Engineer: The site on coenzyme PQQ synthesis protein D (PqqD) from Shimia mixes greasy helical side chains with charged groups and polar loops. How does a nanobody cover the first without leaving the others unpaired? Here are the sequences.

Target: MKNVGYQNASLCWQAARECSVETNSKGAILTERACGTRHYLNATAAIVYLLCDKCHSTEDIAGFIAEQFSLENLPIDDVQGALDQLQAKGLIQRG

Starting nanobody: EVQLVESGGGLVQAGGSLRLSCVASGITDLSSAMAWYRQPPGNERDWVATIINRYTMYADSVKGRFTVSRDNAKNTLYLQMNSLEPEDTATYYCWDLRYRIWGQGTLVTVSS

Modelled complex:
Amino acid sequence: MKNVGYQNASLCWQAARECSVETNSKGAILTERACGTRHYLNATAAIVYLLCDKCHSTEDIAGFIAEQFSLENLPIDDVQGALDQLQAKGLIQRG
Amino acid sequence: EVQLVESGGGLVQAGGSLRLSCVASGITDLSSAMAWYRQPPGNERDWVATIINRYTMYADSVKGRFTVSRDNAKNTLYLQMNSLEPEDTATYYCWDLRYRIWGQGTLVTVSS
């Protein structure tokens, strides 16, 4: 069951390319299957990427990040920045 | 009514092990994103571990000693804690992203 954002109902994020993922406490390394290109993500970007699974909106992802890092407010702008960077690299797309 | 219930806490000597359970009721399947947190006595709640689908992440303080896993047939999230240290003394909570709910917690006390 999907959560939808208040401002952009039904918009969810998903992976745009097939990648293998290696996680650690500092983030993740993504390796694109088609070309072997590696992407190094910090902890926040890694969580954002992993939650881009067709089931989570920007607000859902921001909620998870806020809880994981004990933030008092939803970090919508920071999460959107991470999403923008991932999208610019071709790693995610809107569903 | 979705509820999370943690269990498996107790008193253990330093160097020992415990396995915590978090049983979810009122749902058919565990959420894809869940986490373990802990709150040491008199302190703020700290992140311990996250599981998103099959991927896991751990706080530096527990990496190599703690392992999160799930059993979807039992709607249960586990935290295996090895090589326990007195600093691990805390009430441990599980958290679910989909429903944004916490369990009631289970107390772990590690004596030196």

Analyst: All structures and effects here come from computation, with no experiment behind them. Numbering runs sequentially along each chain, not by an antibody scheme. Each design is compared with the template, the best so far.

Engineer: What does L97D do in the binder's CDR3?

Analyst: It ranks better and becomes the template. Leu97 packs against the target's Leu51, His56 and Phe64. Aspartate gives up Leu51, keeps Phe64 and hydrogen-bonds to His56. That polar pairing may outweigh the lost packing, including that of the binder's Trp95 on Phe64.

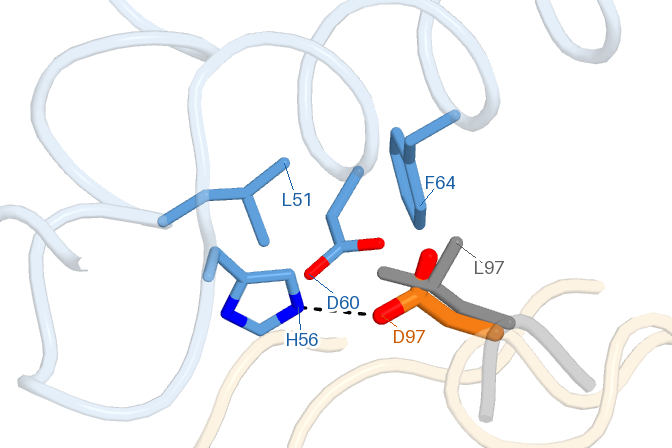
L97D is shown near the target's Leu51, His56 and Phe64, with the old side chain gray, the new one orange and target residues blue. Dashes in these pictures mark polar contacts in a single prediction; the text counts only contacts that most of the models share.

Engineer: And R100L, in the same loop?

Analyst: Predicted affinity falls. Arg100 forms a salt bridge with the target's Asp60 and a hydrogen bond to its backbone. Leucine can do neither and finds no lasting contact, and the binder shifts position.

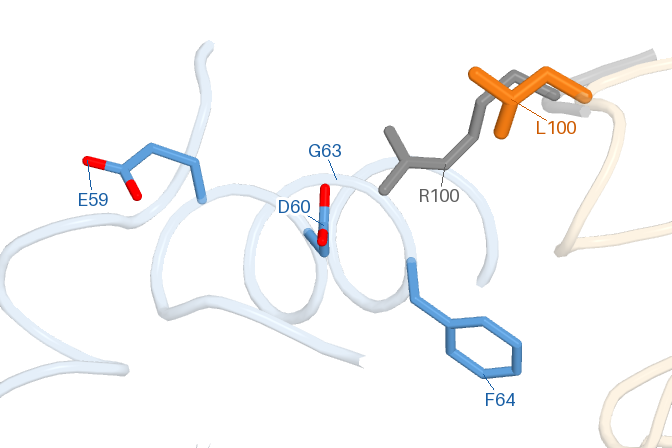
R100L is shown with the target's Asp60, Gly63 and Phe64.

Engineer: How does T50L fare in CDR2?

Analyst: It is predicted to be advantageous and is carried forward. Threonine touches the target's Phe64 and hydrogen-bonds to Gln68; leucine trades that bond for packing on Ile47. The binder's Trp95 regains Phe64, though Arg100 loses its salt bridge. Fuller hydrophobic coverage probably explains the gain.

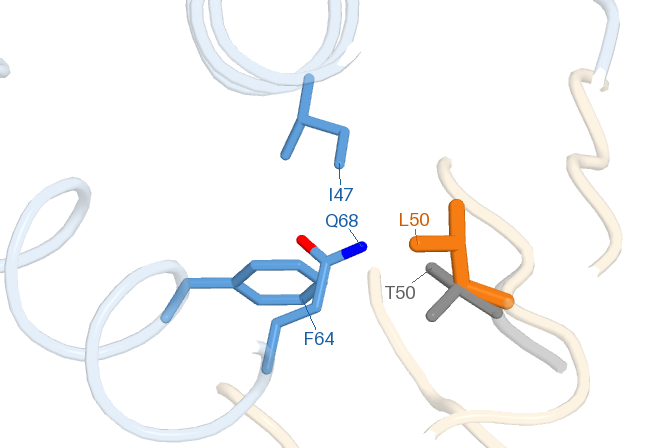
T50L is shown with the target's Ile47, Phe64 and Gln68.

Engineer: What about I52L, also in CDR2?

Analyst: It ranks worse. Isoleucine rests on the target's Leu50 and Leu51, whereas leucine keeps Leu50, leaves Leu51 and reaches Ile47 and Phe64. The binder's Arg45 also loses a salt bridge to the target's Glu67. Both side chains are equally large, so branching may matter.

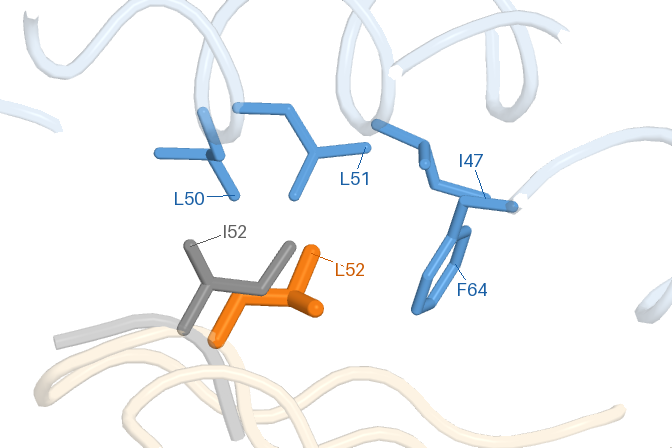
I52L is shown with the target's Ile47, Leu50, Leu51 and Phe64.

Engineer: What happens with D97F?

Analyst: The design is expected to be a much weaker binder. The ring lies against the target's His56, Asp60 and Phe64 but cannot hydrogen-bond to His56. The binder's Arg45, Trp95 and Arg98 each lose a contact too. With the leucine result, this suggests a small polar side chain suits the position.

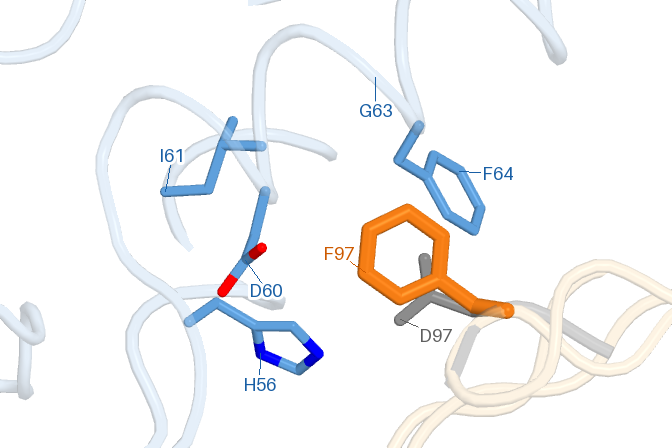
D97F is shown with the target's His56, Asp60 and Phe64.

Engineer: And M57I, in CDR2?

Analyst: Predicted affinity rises, giving a new template. Methionine touches the target's Thr23, Gly27 and Ile47, and isoleucine only Thr23. Although the Arg45 salt bridge goes, the binder's Ile52 gains the target's Phe64 and Asp97 gains a hydrogen bond to the target's Tyr6. The shorter side chain may let other residues settle in.

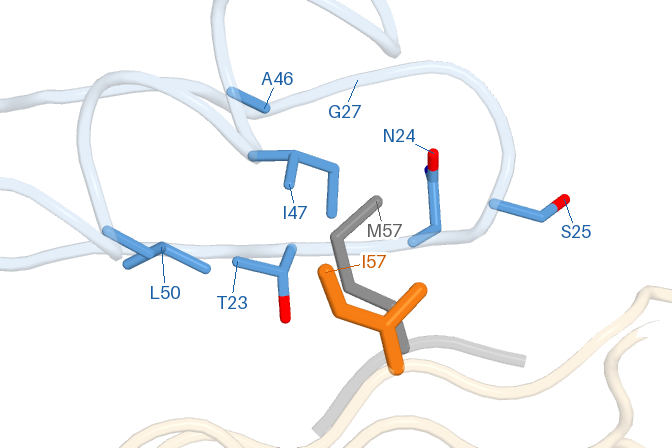
M57I is shown with the target's Thr23, Gly27 and Ile47.

Engineer: What does A33L do in CDR1?

Analyst: It ranks far worse. Alanine sits against the target's Phe64, and with leucine no reliable binding arrangement emerges. Crowding is plausible, but there are no trustworthy contacts to confirm it.

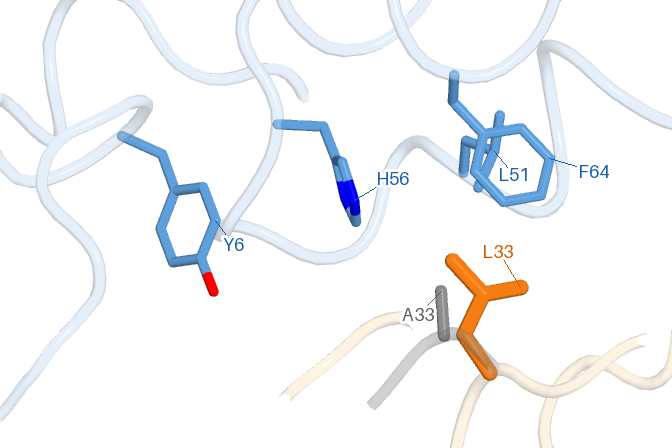
A33L is shown with the target's Tyr6, Leu51, His56 and Phe64.

Engineer: How about T56Y, in CDR2?

Analyst: This is expected to be a stronger binder, so it becomes the template. Thr56 hydrogen-bonds through its backbone to the target's Thr23, while tyrosine makes no consistent contact. The binder's Ile57 picks up the target's Asn24, and its Ser32 loses a bond to the target's Asp53. These contacts do not explain the gain.

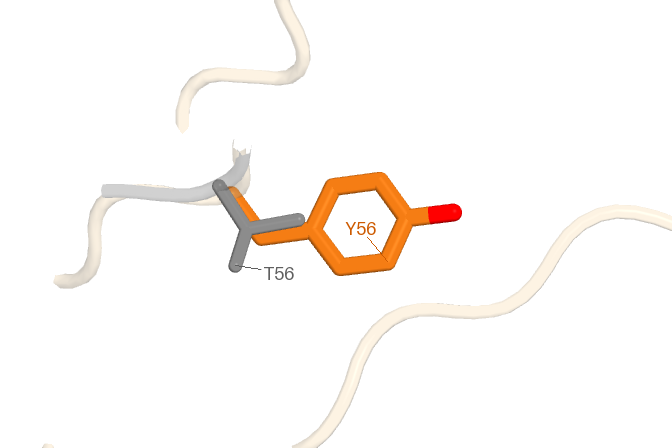
T56Y is shown with no target residue close enough to draw.

Engineer: What comes of A33I?

Analyst: It is predicted to be severely damaging. Isoleucine still touches the target's Phe64, but in the binder's framework Tyr37 loses the target's Glu67 and Trp47 loses Gln68. The extra bulk may prop the framework away from that helix.

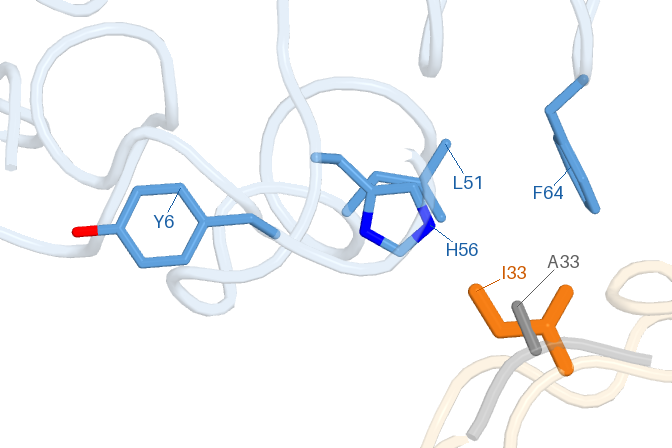
A33I is shown with the target's Leu51, His56 and Phe64.

Engineer: And L50R?

Analyst: Predicted affinity falls sharply. Arginine keeps the contact with the target's Phe64 and adds a hydrogen bond to Gln68, but the binder moves. Its Tyr37 lets go of Gln68, and Asp97 loses the target's Tyr6. A long, charged side chain probably fits poorly beside this hydrophobic patch.

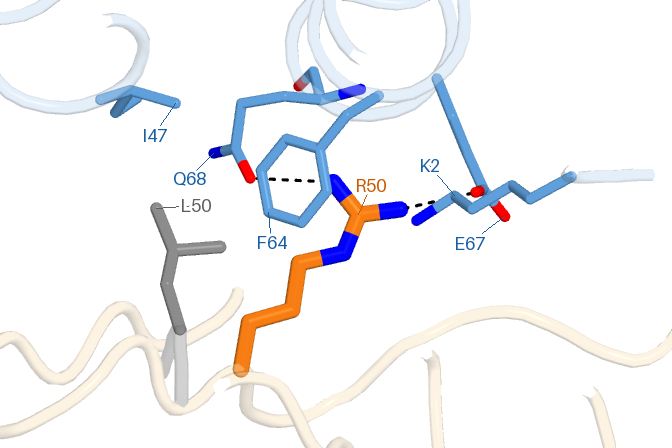
L50R is shown with the target's Ile47, Phe64 and Gln68.

Engineer: What about R98F, in CDR3?

Analyst: It is predicted to be tolerated, ranking about level, and the template stays. Arginine lies on the target's Gly5 and Tyr6, phenylalanine on Tyr6 alone, and the binder's Asp97 loses its bond to Tyr6. The positive charge seems dispensable here.

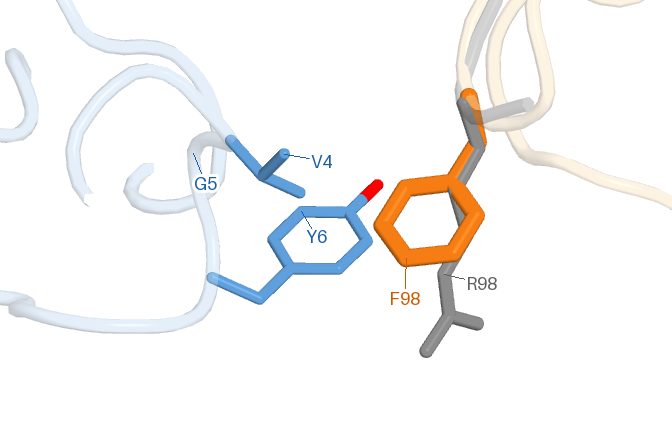
R98F is shown with the target's Val4, Gly5 and Tyr6.

Engineer: How does A33L fare on the present template?

Analyst: It ranks far worse here too. Leucine reaches the target's Leu51 and His56 as well as Phe64, but the binder is displaced: its Leu50 leaves Phe64 and its Tyr37 leaves Glu67. Added contacts apparently cannot repay the disruption when space is this tight.

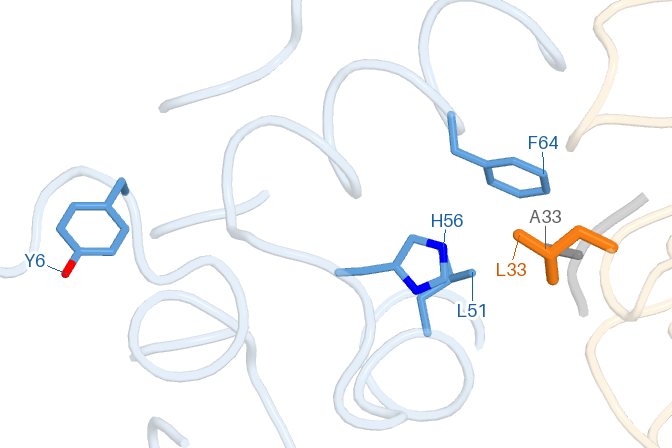
A33L is shown with the target's Leu51, His56 and Phe64.

Engineer: And I52L on this template?

Analyst: A much weaker binder is expected. Both isomers now touch the target's Ile47, Leu50, Leu51 and Phe64. Despite some gains elsewhere, the binder's Tyr37, Tyr55 and Ile57 lose packing on the target's Glu67, Thr23 and Asn24, respectively. Isoleucine's shape may seat the surrounding residues better.

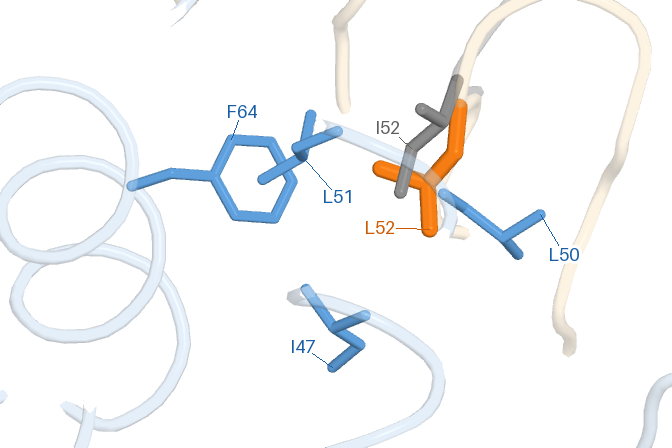
I52L is shown among the target's Ile47, Leu50, Leu51 and Phe64.

Engineer: What does Y58T do in CDR2?

Analyst: Predicted affinity falls steeply. Tyr58 only grazes the target's Ser25, and threonine has no stable contact, so direct interactions explain little. The binder's Tyr37 and Tyr55 both lose contacts, hinting that the ring supports the binder's own structure.

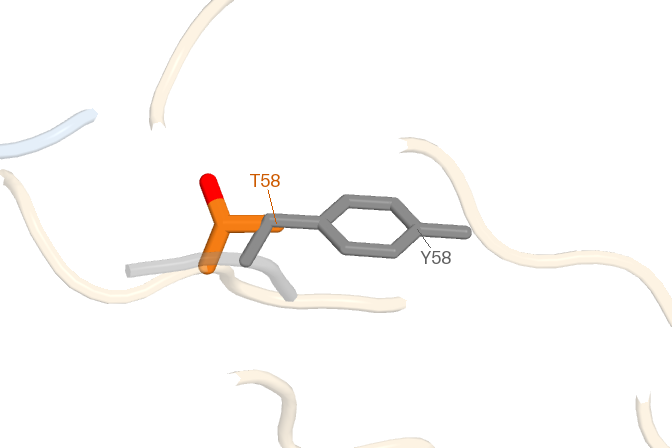
Y58T is shown with no target residue near enough to draw.

Engineer: What about R100L at this stage?

Analyst: It is predicted to be very damaging. Even without its salt bridge, arginine bonds to the backbone of the target's Asp60 and touches Gly63. Leucine does neither, and the binder's Ala33 and Tyr37 lose the target's Phe64 and Glu67, respectively. Arginine's reach and hydrogen bonding probably anchor this edge.

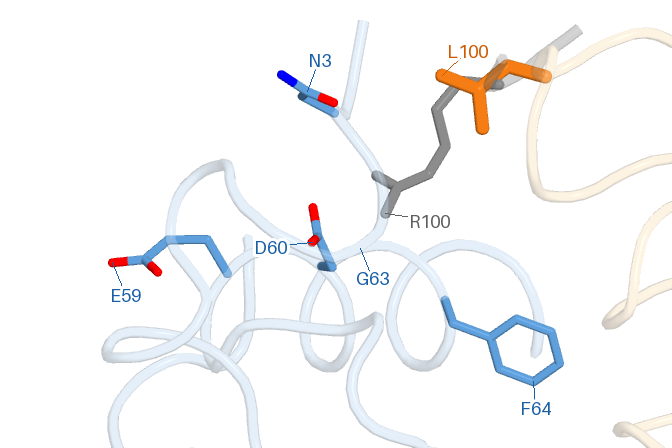
R100L is shown with the target's Glu59, Asp60 and Gly63.

Engineer: And L50T, restoring the starting residue?

Analyst: It ranks far worse. Threonine keeps the target's Phe64 and recovers the bond to Gln68, yet the binder's Asn53, Ile57 and Asp97 each lose a contact. As with arginine, that bond seems a poor substitute for leucine's fit.

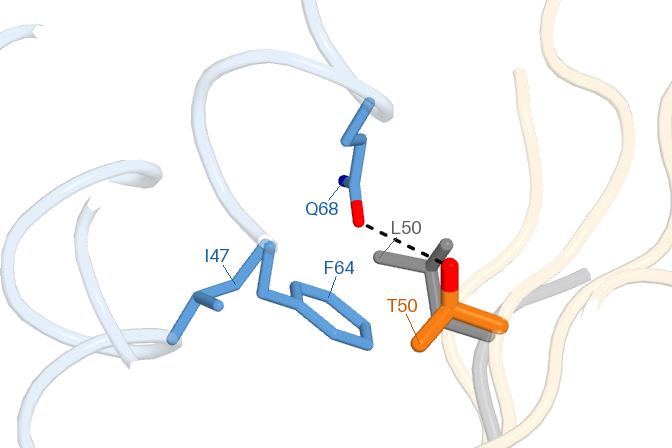
L50T is shown with the target's Ile47, Phe64 and Gln68.

Engineer: What happens with I52R?

Analyst: Predicted affinity falls a long way. Isoleucine nestles among the target's Ile47, Leu50, Leu51 and Phe64, while the arginine design has no dependable modelled arrangement. Burying a charge among those side chains would probably be costly.

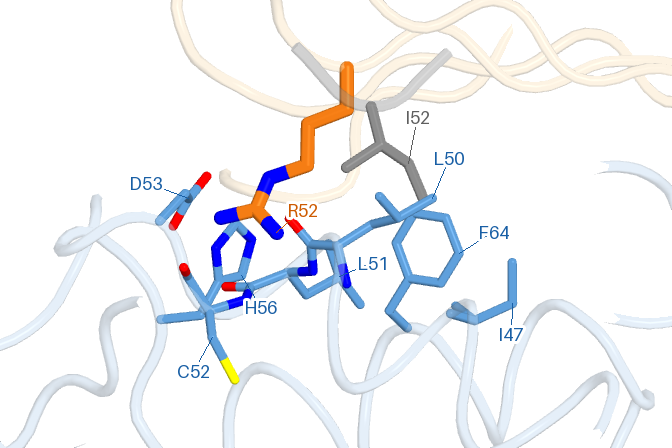
I52R is laid onto the earlier design's pose, beside the target's Ile47, Leu50, Leu51 and Phe64.

Engineer: And L50V?

Analyst: It is expected to be a far weaker binder. Valine still meets the target's Phe64, but the binder's Tyr37 loses its bond to the target's Glu67 backbone, and Tyr55 and Ile57 lose packing. Being hydrophobic seems insufficient without leucine's length and shape.

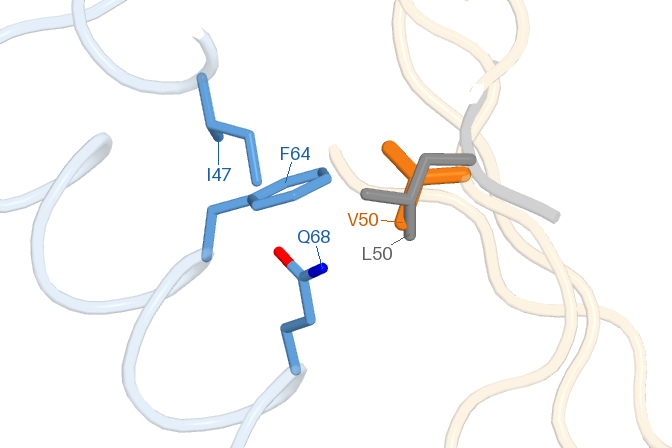
L50V is shown with the target's Ile47, Phe64 and Gln68.

Engineer: Which design comes out best overall?

Analyst: The one carrying L97D, T50L, M57I and T56Y. It ranks far better than the start, and its interface is predicted with confidence.

Final nanobody: EVQLVESGGGLVQAGGSLRLSCVASGITDLSSAMAWYRQPPGNERDWVALIINRYYIYADSVKGRFTVSRDNAKNTLYLQMNSLEPEDTATYYCWDDRYRIWGQGTLVTVSS

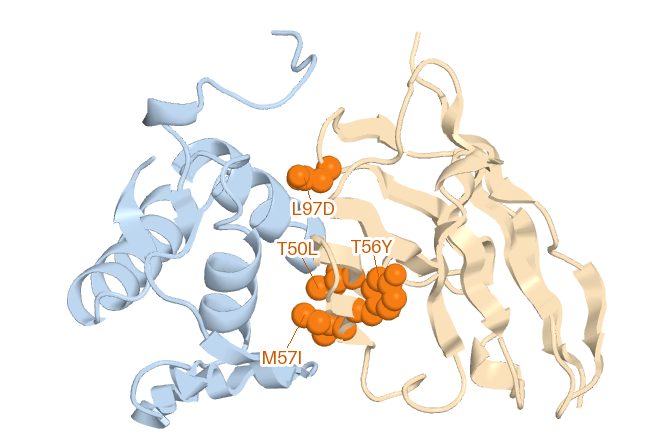
The final complex is shown with the target pale blue, the binder pale orange and the changed side chains as orange spheres.

Engineer: So what does this target want from a binder?

Analyst: The predictions favor closely fitted hydrophobic side chains around the target's Phe64: a small alanine at binder position 33, leucine at 50 and isoleucine at 52, which also covers the target's Ile47, Leu50 and Leu51. At the rim they favor the binder's Asp97 bonding to the target's His56 and Tyr6, and Arg100 reaching the backbone of the target's Asp60. The binder's Ile57 and Tyr56 are also preferred and Tyr58 is worth keeping, although the reasons for both tyrosines are unclear.

The framework contributes too, though its residues are not varied here. Tyr37 holds the target's Glu67 and Gln68, a grip that loosens in many weaker-ranked designs, and the binder's Asp60 pairs with the target's Ser25 and Lys26. The predictions argue against bulk at binder position 33, arginine or altered shape at 50 and 52, and hydrophobic replacements at 97 and 100.